# Reading the interface of a minibinder against a DUF6547 family protein

The target, a DUF6547 family protein from Verrucomicrobiota: MSTPLQLYKKLLDGLVSIRTDVLGMWIRDRGWPELPENQKFNELLAQLTPEQREVVADIAAQARDGGIHDALVHLHDQICIDGLRLVQNGIELPVEPFDTQLYWDWTARCLGADWPDEQPQTTHLDGNSTRHEQMVDAVPKD

The starting binder, a helical protein of 80 residues: MELKELIEKFEDDFSEFKLLVKRFAKGQLTRKQFERKLKDFIKMQAIIGLNEPYIKELEKLQEEIKENWGEFKEYVKRRR

Predicted structure:
Amino acid sequence: MSTPLQLYKKLLDGLVSIRTDVLGMWIRDRGWPELPENQKFNELLAQLTPEQREVVADIAAQARDGGIHDALVHLHDQICIDGLRLVQNGIELPVEPFDTQLYWDWTARCLGADWPDEQPQTTHLDGNSTRHEQMVDAVPKD
Amino acid sequence: MELKELIEKFEDDFSEFKLLVKRFAKGQLTRKQFERKLKDFIKMQAIIGLNEPYIKELEKLQEEIKENWGEFKEYVKRRR
């Protein structure tokens, strides 16, 4: 049986996992399914180098990430302002268990940050600060 | 630009910031919590690649709110 915190983590990590998508593979490699309505997309892809197709695939991935992020901002607004609560199998998920927002935690996980309570030594050295925030501060910028 | 206009601009541009202001207006956040969450928001925008002039505008917003806290509280009360 999962604890409320485990359910929270699983929800967000599940949303990280759906970022892998068929559209990126279509753009980079396979193309859209060969249907009349897709011809314009495949005609464009045929004109692009592999490097250009990689850029287009990156743009598409960024748009998908933006959609997930904006949905999480909206959901967080409903939780904080309108009293919405997420319940799974009768267990209510915690609100801001790390003192960070739903969309902030998702973004941090996308960037590879560990959950604050799963870091050895860091949690007891940190004392009273936002541990998730500190993990994101340590993420290399690109 | 007046603090009110600066706040309204960034509320229009960023739903995250609009939500932070709304939570503060409802008494859900202390000054310290609001300032920390605003700092976190700006850091995340910089990490995900928001362009540098816009980051500087966000940092100006942060500093103007800090330096003019009384005016910010009045804005929040009237907006609420």

Two binder helices cover the site. Helix 2 lies against target His69, His76, Asp77, Cys80, Ile81 and Tyr103. Helix 3 meets an acidic target loop carrying Glu96 and Asp99, and a hydrophobic patch around target Trp104.

All structures and binding effects described here are computed, and nothing has been measured. Each variant makes substitutions in the best binder so far, called the parent, and is compared with it.

## Helix 2, the following loop and their neighbours

The first variant is Glu16Thr + Gln28Asn. Binder Glu16 hydrogen-bonds to target His69 and rests against both that ring and Tyr103, while binder Gln28 hydrogen-bonds to the backbone of target Cys80. The pair is predicted to be beneficial and becomes the parent. Thr16 retains only the Tyr103 contact. Asn28 keeps the hydrogen bond and also nestles against Cys80, and binder Lys22 gains packing against target Asp77. The shorter amide may seat the loop more snugly, though neither substitution is tested alone.

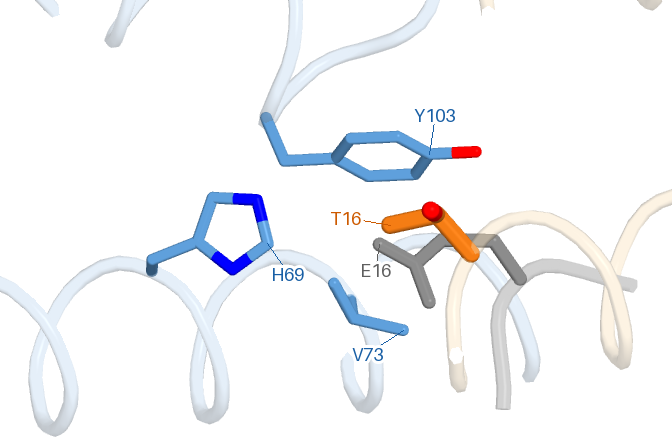
Glu16Thr beside target His69, Val73 and Tyr103, with the old side chain gray, the new one orange and target residues blue. Each close-up shows one of several predicted models, with close polar atoms joined by dashes; only those that persist from model to model count as bonds in the text.

In Lys26Arg + Ile47Asn, the outgoing lysine leans on target Ile81 and the isoleucine grazes target Leu111. Computed binding goes down sharply. The binder cannot be placed reliably, so there are no new contacts to read. A polar amide may be a poor neighbour for leucine, but the arginine could also contribute.

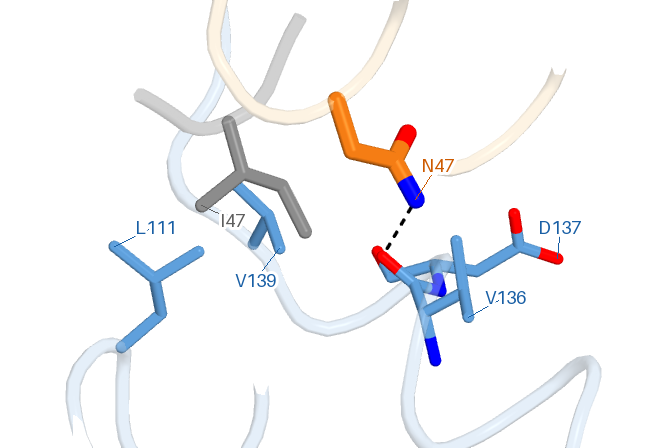
Ile47Asn with target Leu111, Val136, Asp137 and Val139.

Asn28Gln + Tyr75Phe changes the loop residue that holds target Cys80, along with a helix 5 tyrosine that has no lasting target contact. The predicted effect is strongly negative. Gln28 still makes the backbone hydrogen bond, but its packing against Cys80 is gone, as is that of binder Lys22 against target Asp77. This mirrors the first variant and suggests that side-chain length matters here, although removing the tyrosine hydroxyl might affect the binder's own fold.

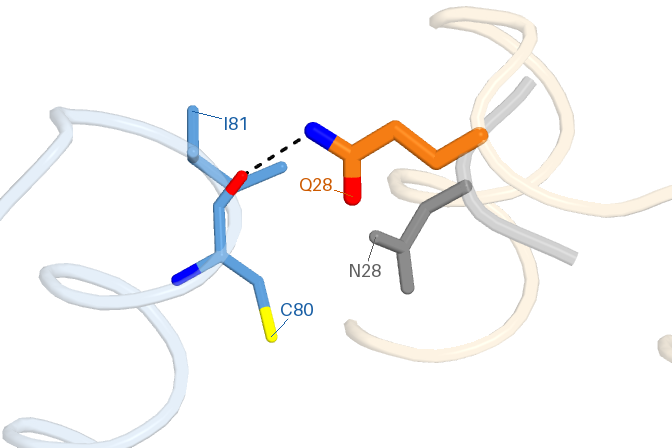
Asn28Gln next to target Cys80 and Ile81.

Next comes Thr16Glu + Asp40Arg. Binder Thr16 touches target Tyr103, and binder Asp40 makes a backbone hydrogen bond to target Trp104. The modelled interface deteriorates severely, leaving no trustworthy arrangement. Since the starting binder accommodates Glu16, suspicion falls on the added bulk and reversed charge at position 40.

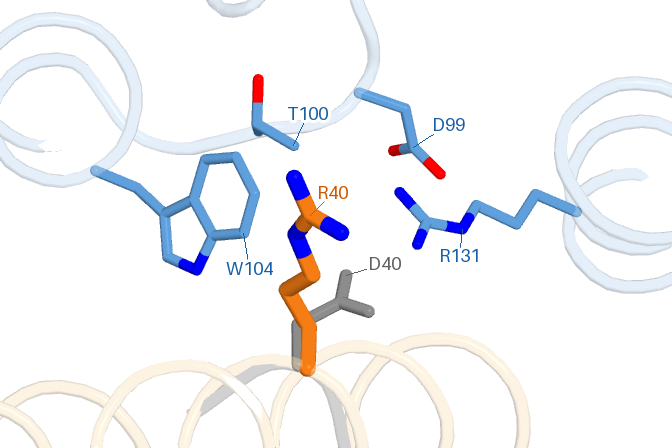
Asp40Arg, overlaid on the parent's pose, with target Asp99, Thr100, Trp104 and Arg131.

## Helix 3 and the acidic loop

Lys32Ile + Lys43Arg replaces two lysines with no persistent target contact in this parent, although Lys43 pairs with target Asp137 in the starting model. Computed binding goes up, and this variant becomes the parent. Ile32 has no steady partner and Arg43 only brushes target Val136, but the binder shifts. Its Ile47 and Ile48 now meet target Trp104, and its Arg23 reaches target Ile81. In exchange, binder Asp40 loses its hydrogen bond and binder Met44 leaves target Thr107 and Ala108. Better burial of the tryptophan may explain the gain, though the contacts do not show how the substitutions cause the shift.

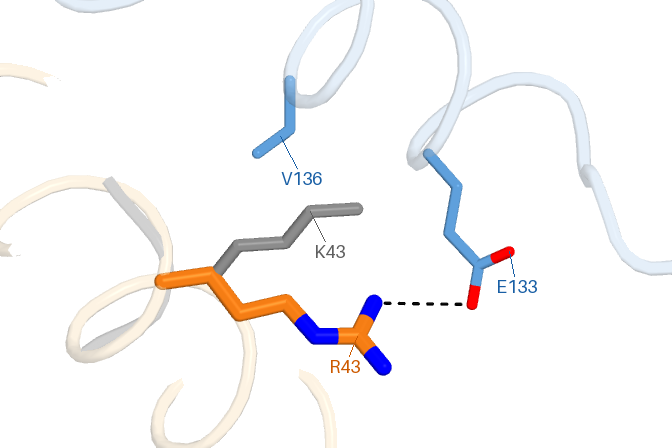
Lys43Arg near target Glu133 and Val136, with the old binder overlaid on the new pose.

Leu19Val + Lys37Met involves both helices. Binder Leu19 lies against target His76 and Asp77. Binder Lys37 forms salt bridges with target Glu96 and Asp99 and hydrogen-bonds to the Asp99 backbone. The pair is predicted to be highly deleterious, and no dependable complex emerges. Methionine has roughly lysine's shape without its charge, and valine has less reach than leucine, so either could be responsible.

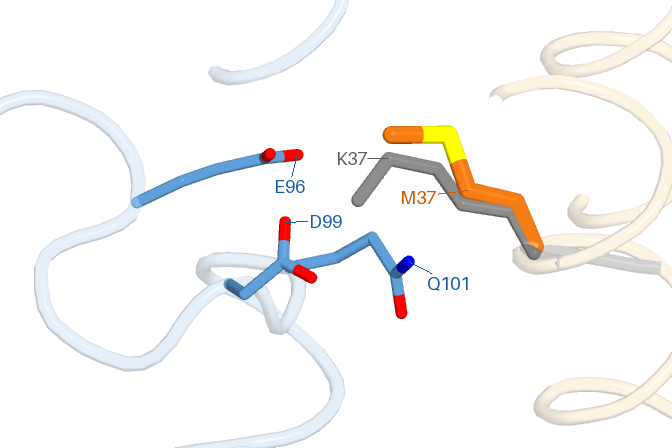
Lys37Met, overlaid on the parent's pose, with target Glu96, Asp99 and Gln101.

Lys37Met + Ile47Leu replaces the same salt-bridging lysine and the isoleucine that now sits against target Trp104 and Val139. Computed binding falls steeply. Met37 rests on target Gln101 with no bonds to the acidic residues, and Leu47 merely skims target Leu111. Binder Leu19, Asp40 and Met44 gain packing, while Arg23, Asn28 and Ile48 lose some. The new contacts apparently cannot make up for the lost charge pairing and the isoleucines' hold on Trp104.

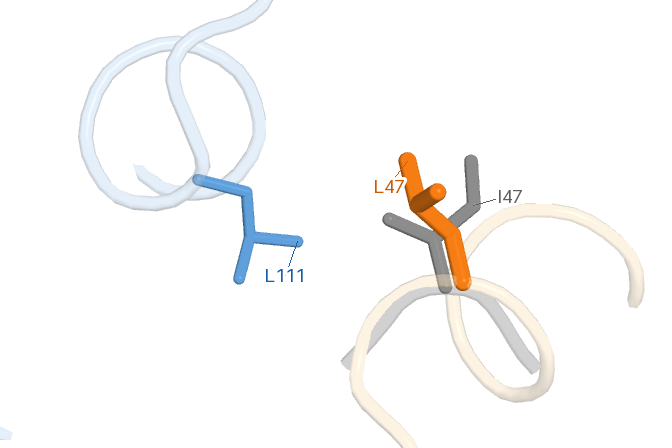
Ile47Leu near target Leu111, with the old binder overlaid on the new pose.

## Around target Ile81 and Trp104

Asn28Gly + Ile47Val alters the binder's contact with target Cys80 at one end of the site, and with target Trp104 and Val139 at the other. The modelled interface deteriorates markedly. Gly28 makes no lasting contact, and Val47 keeps only Val139. Binder Ile48 also leaves Trp104 and Lys22 loses packing against target Asp77, although binder Asp40 and Met44 gain contacts. Both new residues may be too small to fill their places.

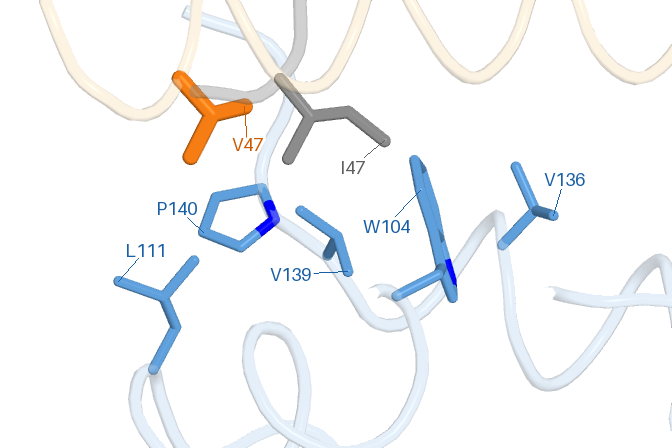
Ile47Val among target Trp104, Leu111, Val136, Val139 and Pro140.

In Arg23Tyr + Ile47Asp, the original arginine lies along target Cys80 and Ile81 and pairs with Glu96, while the isoleucine covers target Trp104 and Val139. The predicted effect is very negative, with the binder's position unresolved. Tyrosine cannot form the salt bridge, and aspartate is costly to strip of water beside nonpolar groups. Both are plausible causes.

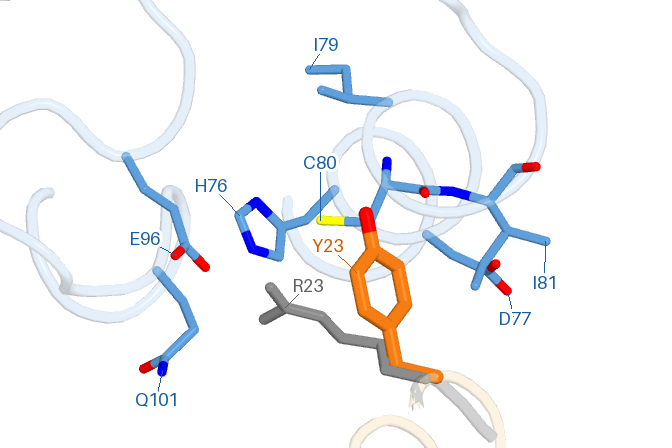
Arg23Tyr, overlaid on the parent's pose, with target residues including Cys80, Ile81 and Glu96.

Lys22Arg + Ile48Arg follows. Binder Lys22 forms a salt bridge with target Asp77 and lies against both it and Ile81, and binder Ile48 touches target Trp104. Computed binding goes down a long way. In a shifted pose, Arg22 keeps the salt bridge without the packing, and Arg48 only just reaches target His69 and Thr107. Binder Asn28 loses packing against target Cys80 and Ile47 leaves Trp104, while binder Thr16, Arg36 and Asp40 gain contacts. Keeping a charge pair seems insufficient when so much nonpolar contact is disturbed.

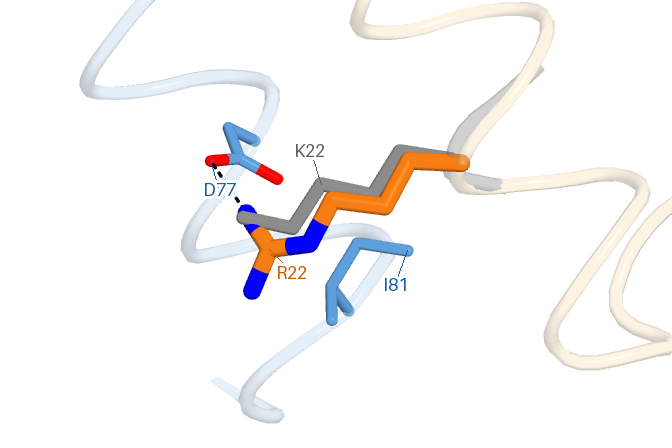
Lys22Arg beside target Asp77 and Ile81.

## Charged and nonpolar contacts across both helices

Ser15Ala + Lys37Gln changes a serine in glancing contact with target Val73 and the lysine that bridges target Glu96 and Asp99. The variant is predicted to be strongly deleterious and yields no credible binding geometry. Glutamine can donate hydrogen bonds but is uncharged, which makes the missing salt bridges the likelier cause.

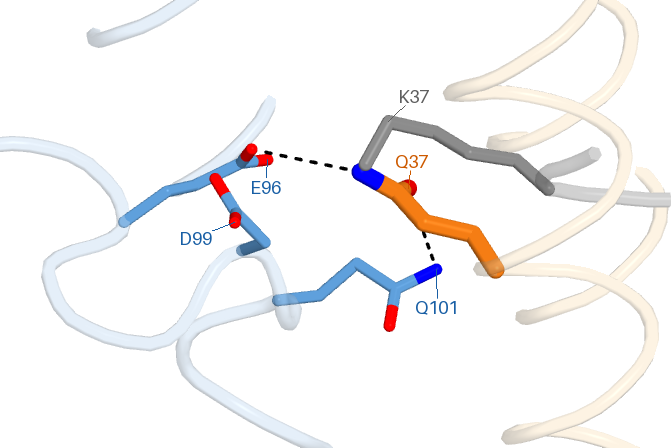
Lys37Gln facing target Glu96, Asp99 and Gln101.

With Lys22Ile + Ile48Met, the contacts in question are the lysine's with target Asp77 and Ile81, and the isoleucine's with target Trp104. Computed binding drops heavily, and the placement is uncertain. Isoleucine offers Asp77 no counter-charge, and flexible methionine may cover the tryptophan less well than a branched side chain.

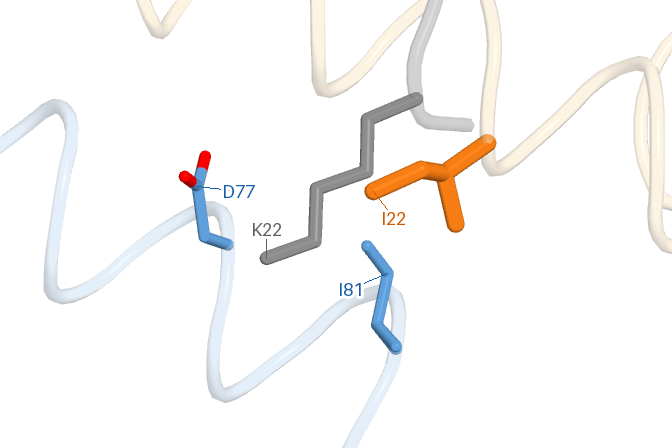
Lys22Ile beside target Asp77 and Ile81.

Lys37Pro + Ile47Phe replaces the partner of target Glu96 and Asp99 and the partner of target Trp104 and Val139. The modelled interface deteriorates greatly, and no reliable pose is found. Proline removes the charge and tends to break helices, so this result says little about whether phenylalanine alone would fit.

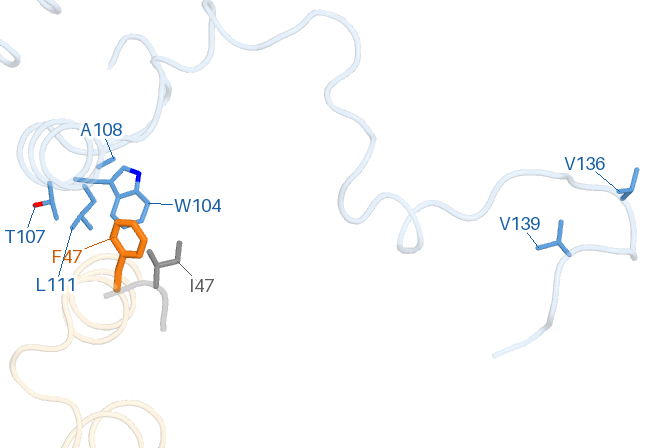
Ile47Phe among target Trp104, Thr107, Ala108, Leu111, Val136 and Val139.

Arg36Ile + Lys37Arg changes neighbours that both form salt bridges with target Asp99, the lysine also engaging its backbone and target Glu96. The predicted effect is large and negative, with no well-defined complex. The acidic loop may need both positive charges, or arginine's broad tip may not fit where lysine's compact one does.

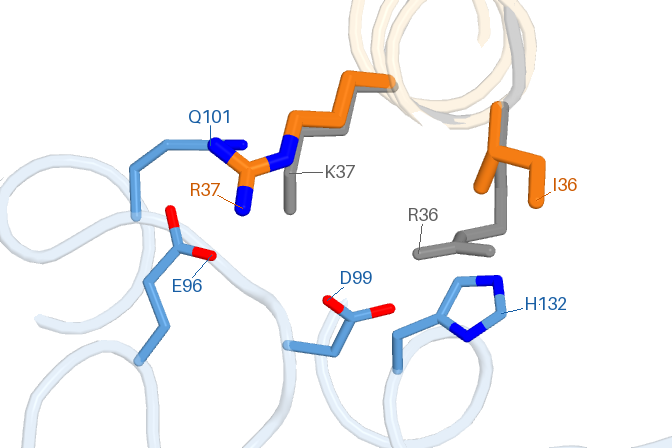
Arg36Ile + Lys37Arg, overlaid on the parent's pose, with target Glu96, Asp99, Gln101 and His132.

## The target helices carrying His76 and Tyr103

In Leu19Lys + Ile48Thr, the parent's leucine contacts target His76 and Asp77, and its isoleucine contacts target Trp104. Computed binding goes down substantially, and the model cannot settle on a placement. Despite the nearby aspartate, position 19 may need leucine's shape more than a charge. Threonine also offers the tryptophan less nonpolar surface.

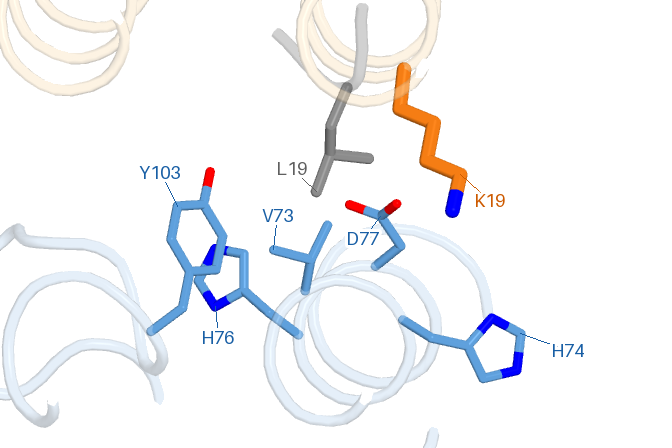
Leu19Lys with target Val73, His74, His76, Asp77 and Tyr103.

Thr16Glu + Arg43Lys restores two starting residues, replacing a threonine against target Tyr103 and an arginine at the edge of target Val136. The pair is predicted to be about neutral, and the parent stays. Glu16 recovers its hydrogen bond and packing with target His69, and Lys43 rests on Val136. Binder Arg36, Asp40 and Met44 gain contacts, while Ile47 and Ile48 leave target Trp104 and Arg23 leaves target Ile81. The two sets of contacts seem comparable in value. This variant still carries Asn28 and Ile32, hinting that they matter to the earlier gains, although opposing effects at positions 16 and 43 could also cancel.

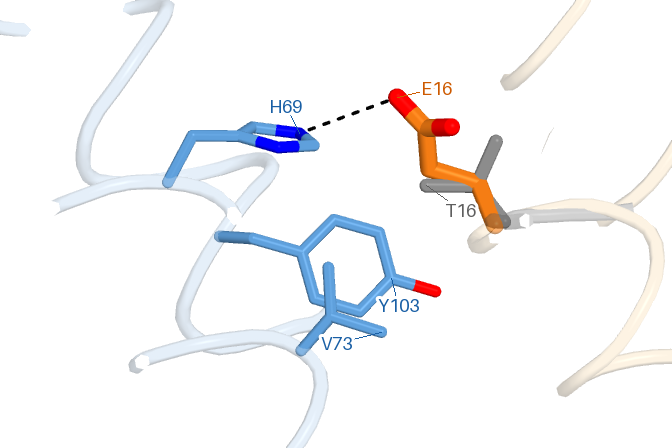
Thr16Glu beside target His69, Val73 and Tyr103.

Asn28Gln + Ile47Ala lengthens the side chain at target Cys80 and shortens the one at target Trp104 and Val139. The modelled interface deteriorates drastically, leaving the pose in doubt. Alanine probably leaves the hydrophobic patch underfilled, and glutamine may again loosen the binder's loop.

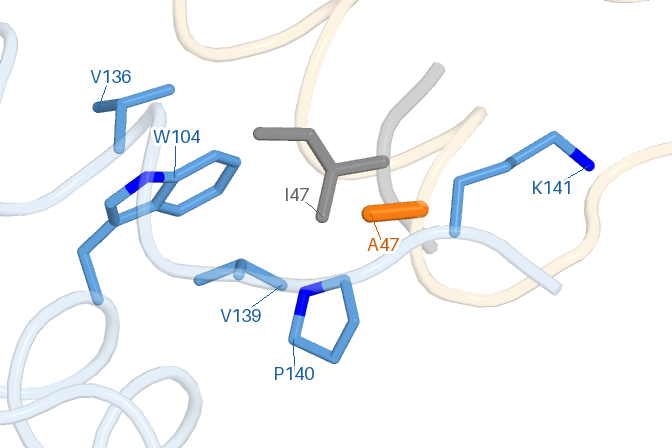
Ile47Ala with target Trp104, Val136, Val139, Pro140 and Lys141.

Leu19Lys + Ile48Met again replaces the leucine against target His76 and Asp77 and the isoleucine against target Trp104. The predicted effect is strongly negative, without a convincing pose. Position 48 stays hydrophobic this time, which adds suspicion to Lys19, but Met48 also appears in another deleterious variant and cannot be cleared.

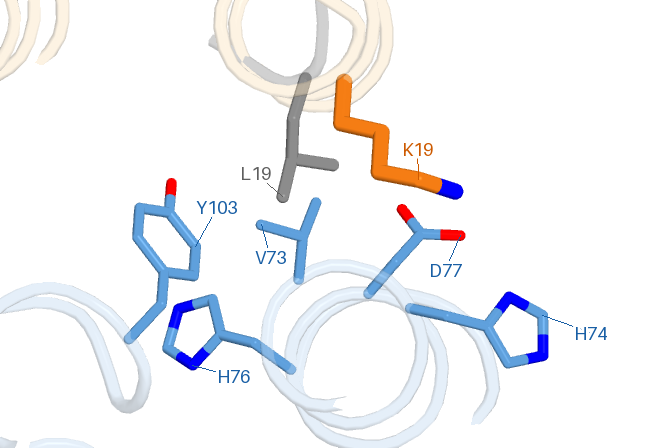
Leu19Lys near target Val73, His74, His76, Asp77 and Tyr103.

## The interface as a whole

The best design carries Glu16Thr + Gln28Asn + Lys32Ile + Lys43Arg. Its predicted binding is far better than that of the starting binder, and its interface is modelled with confidence.

Its sequence: MELKELIEKFEDDFSTFKLLVKRFAKGNLTRIQFERKLKDFIRMQAIIGLNEPYIKELEKLQEEIKENWGEFKEYVKRRR

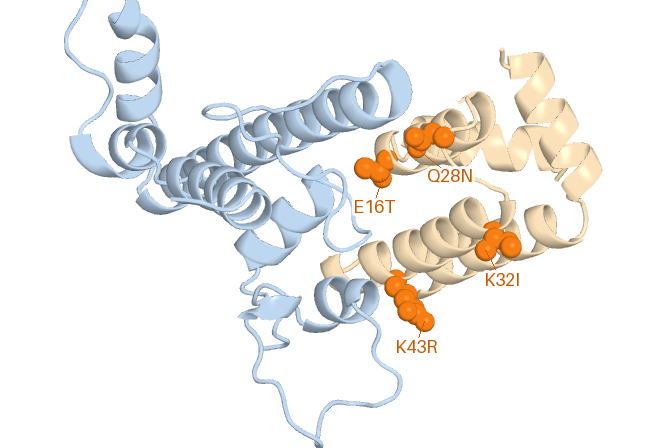
The final complex, with the target pale blue, the binder pale orange and side chains that differ from the start as orange spheres.

Because substitutions come in pairs, the preferences of single positions remain inferences. The predictions favor positive charge facing the target's acids: binder Lys37 at Glu96 and Asp99, Arg36 at Asp99, Arg23 at Glu96 and Lys22 at Asp77. The long side chains of binder Lys22, Arg23 and Lys26 also cover target Ile81.

They also favor closely fitted packing, with binder Leu19 against target His76 and Asp77, the short amide of Asn28 at target Cys80, and hydrophobic Met44, Ile47 and Ile48 around target Trp104. Binder positions 16 and 43 look more tolerant, and Ile32 is retained without an evident interface role.

The predictions argue against neutralizing the binder's salt-bridging residues, putting arginine at position 40, or placing polar or smaller residues at 19, 47 and 48. Even conservative exchanges deserve caution, since Lys22Arg, Lys37Arg and Ile47Leu each appear in a variant with much poorer computed binding.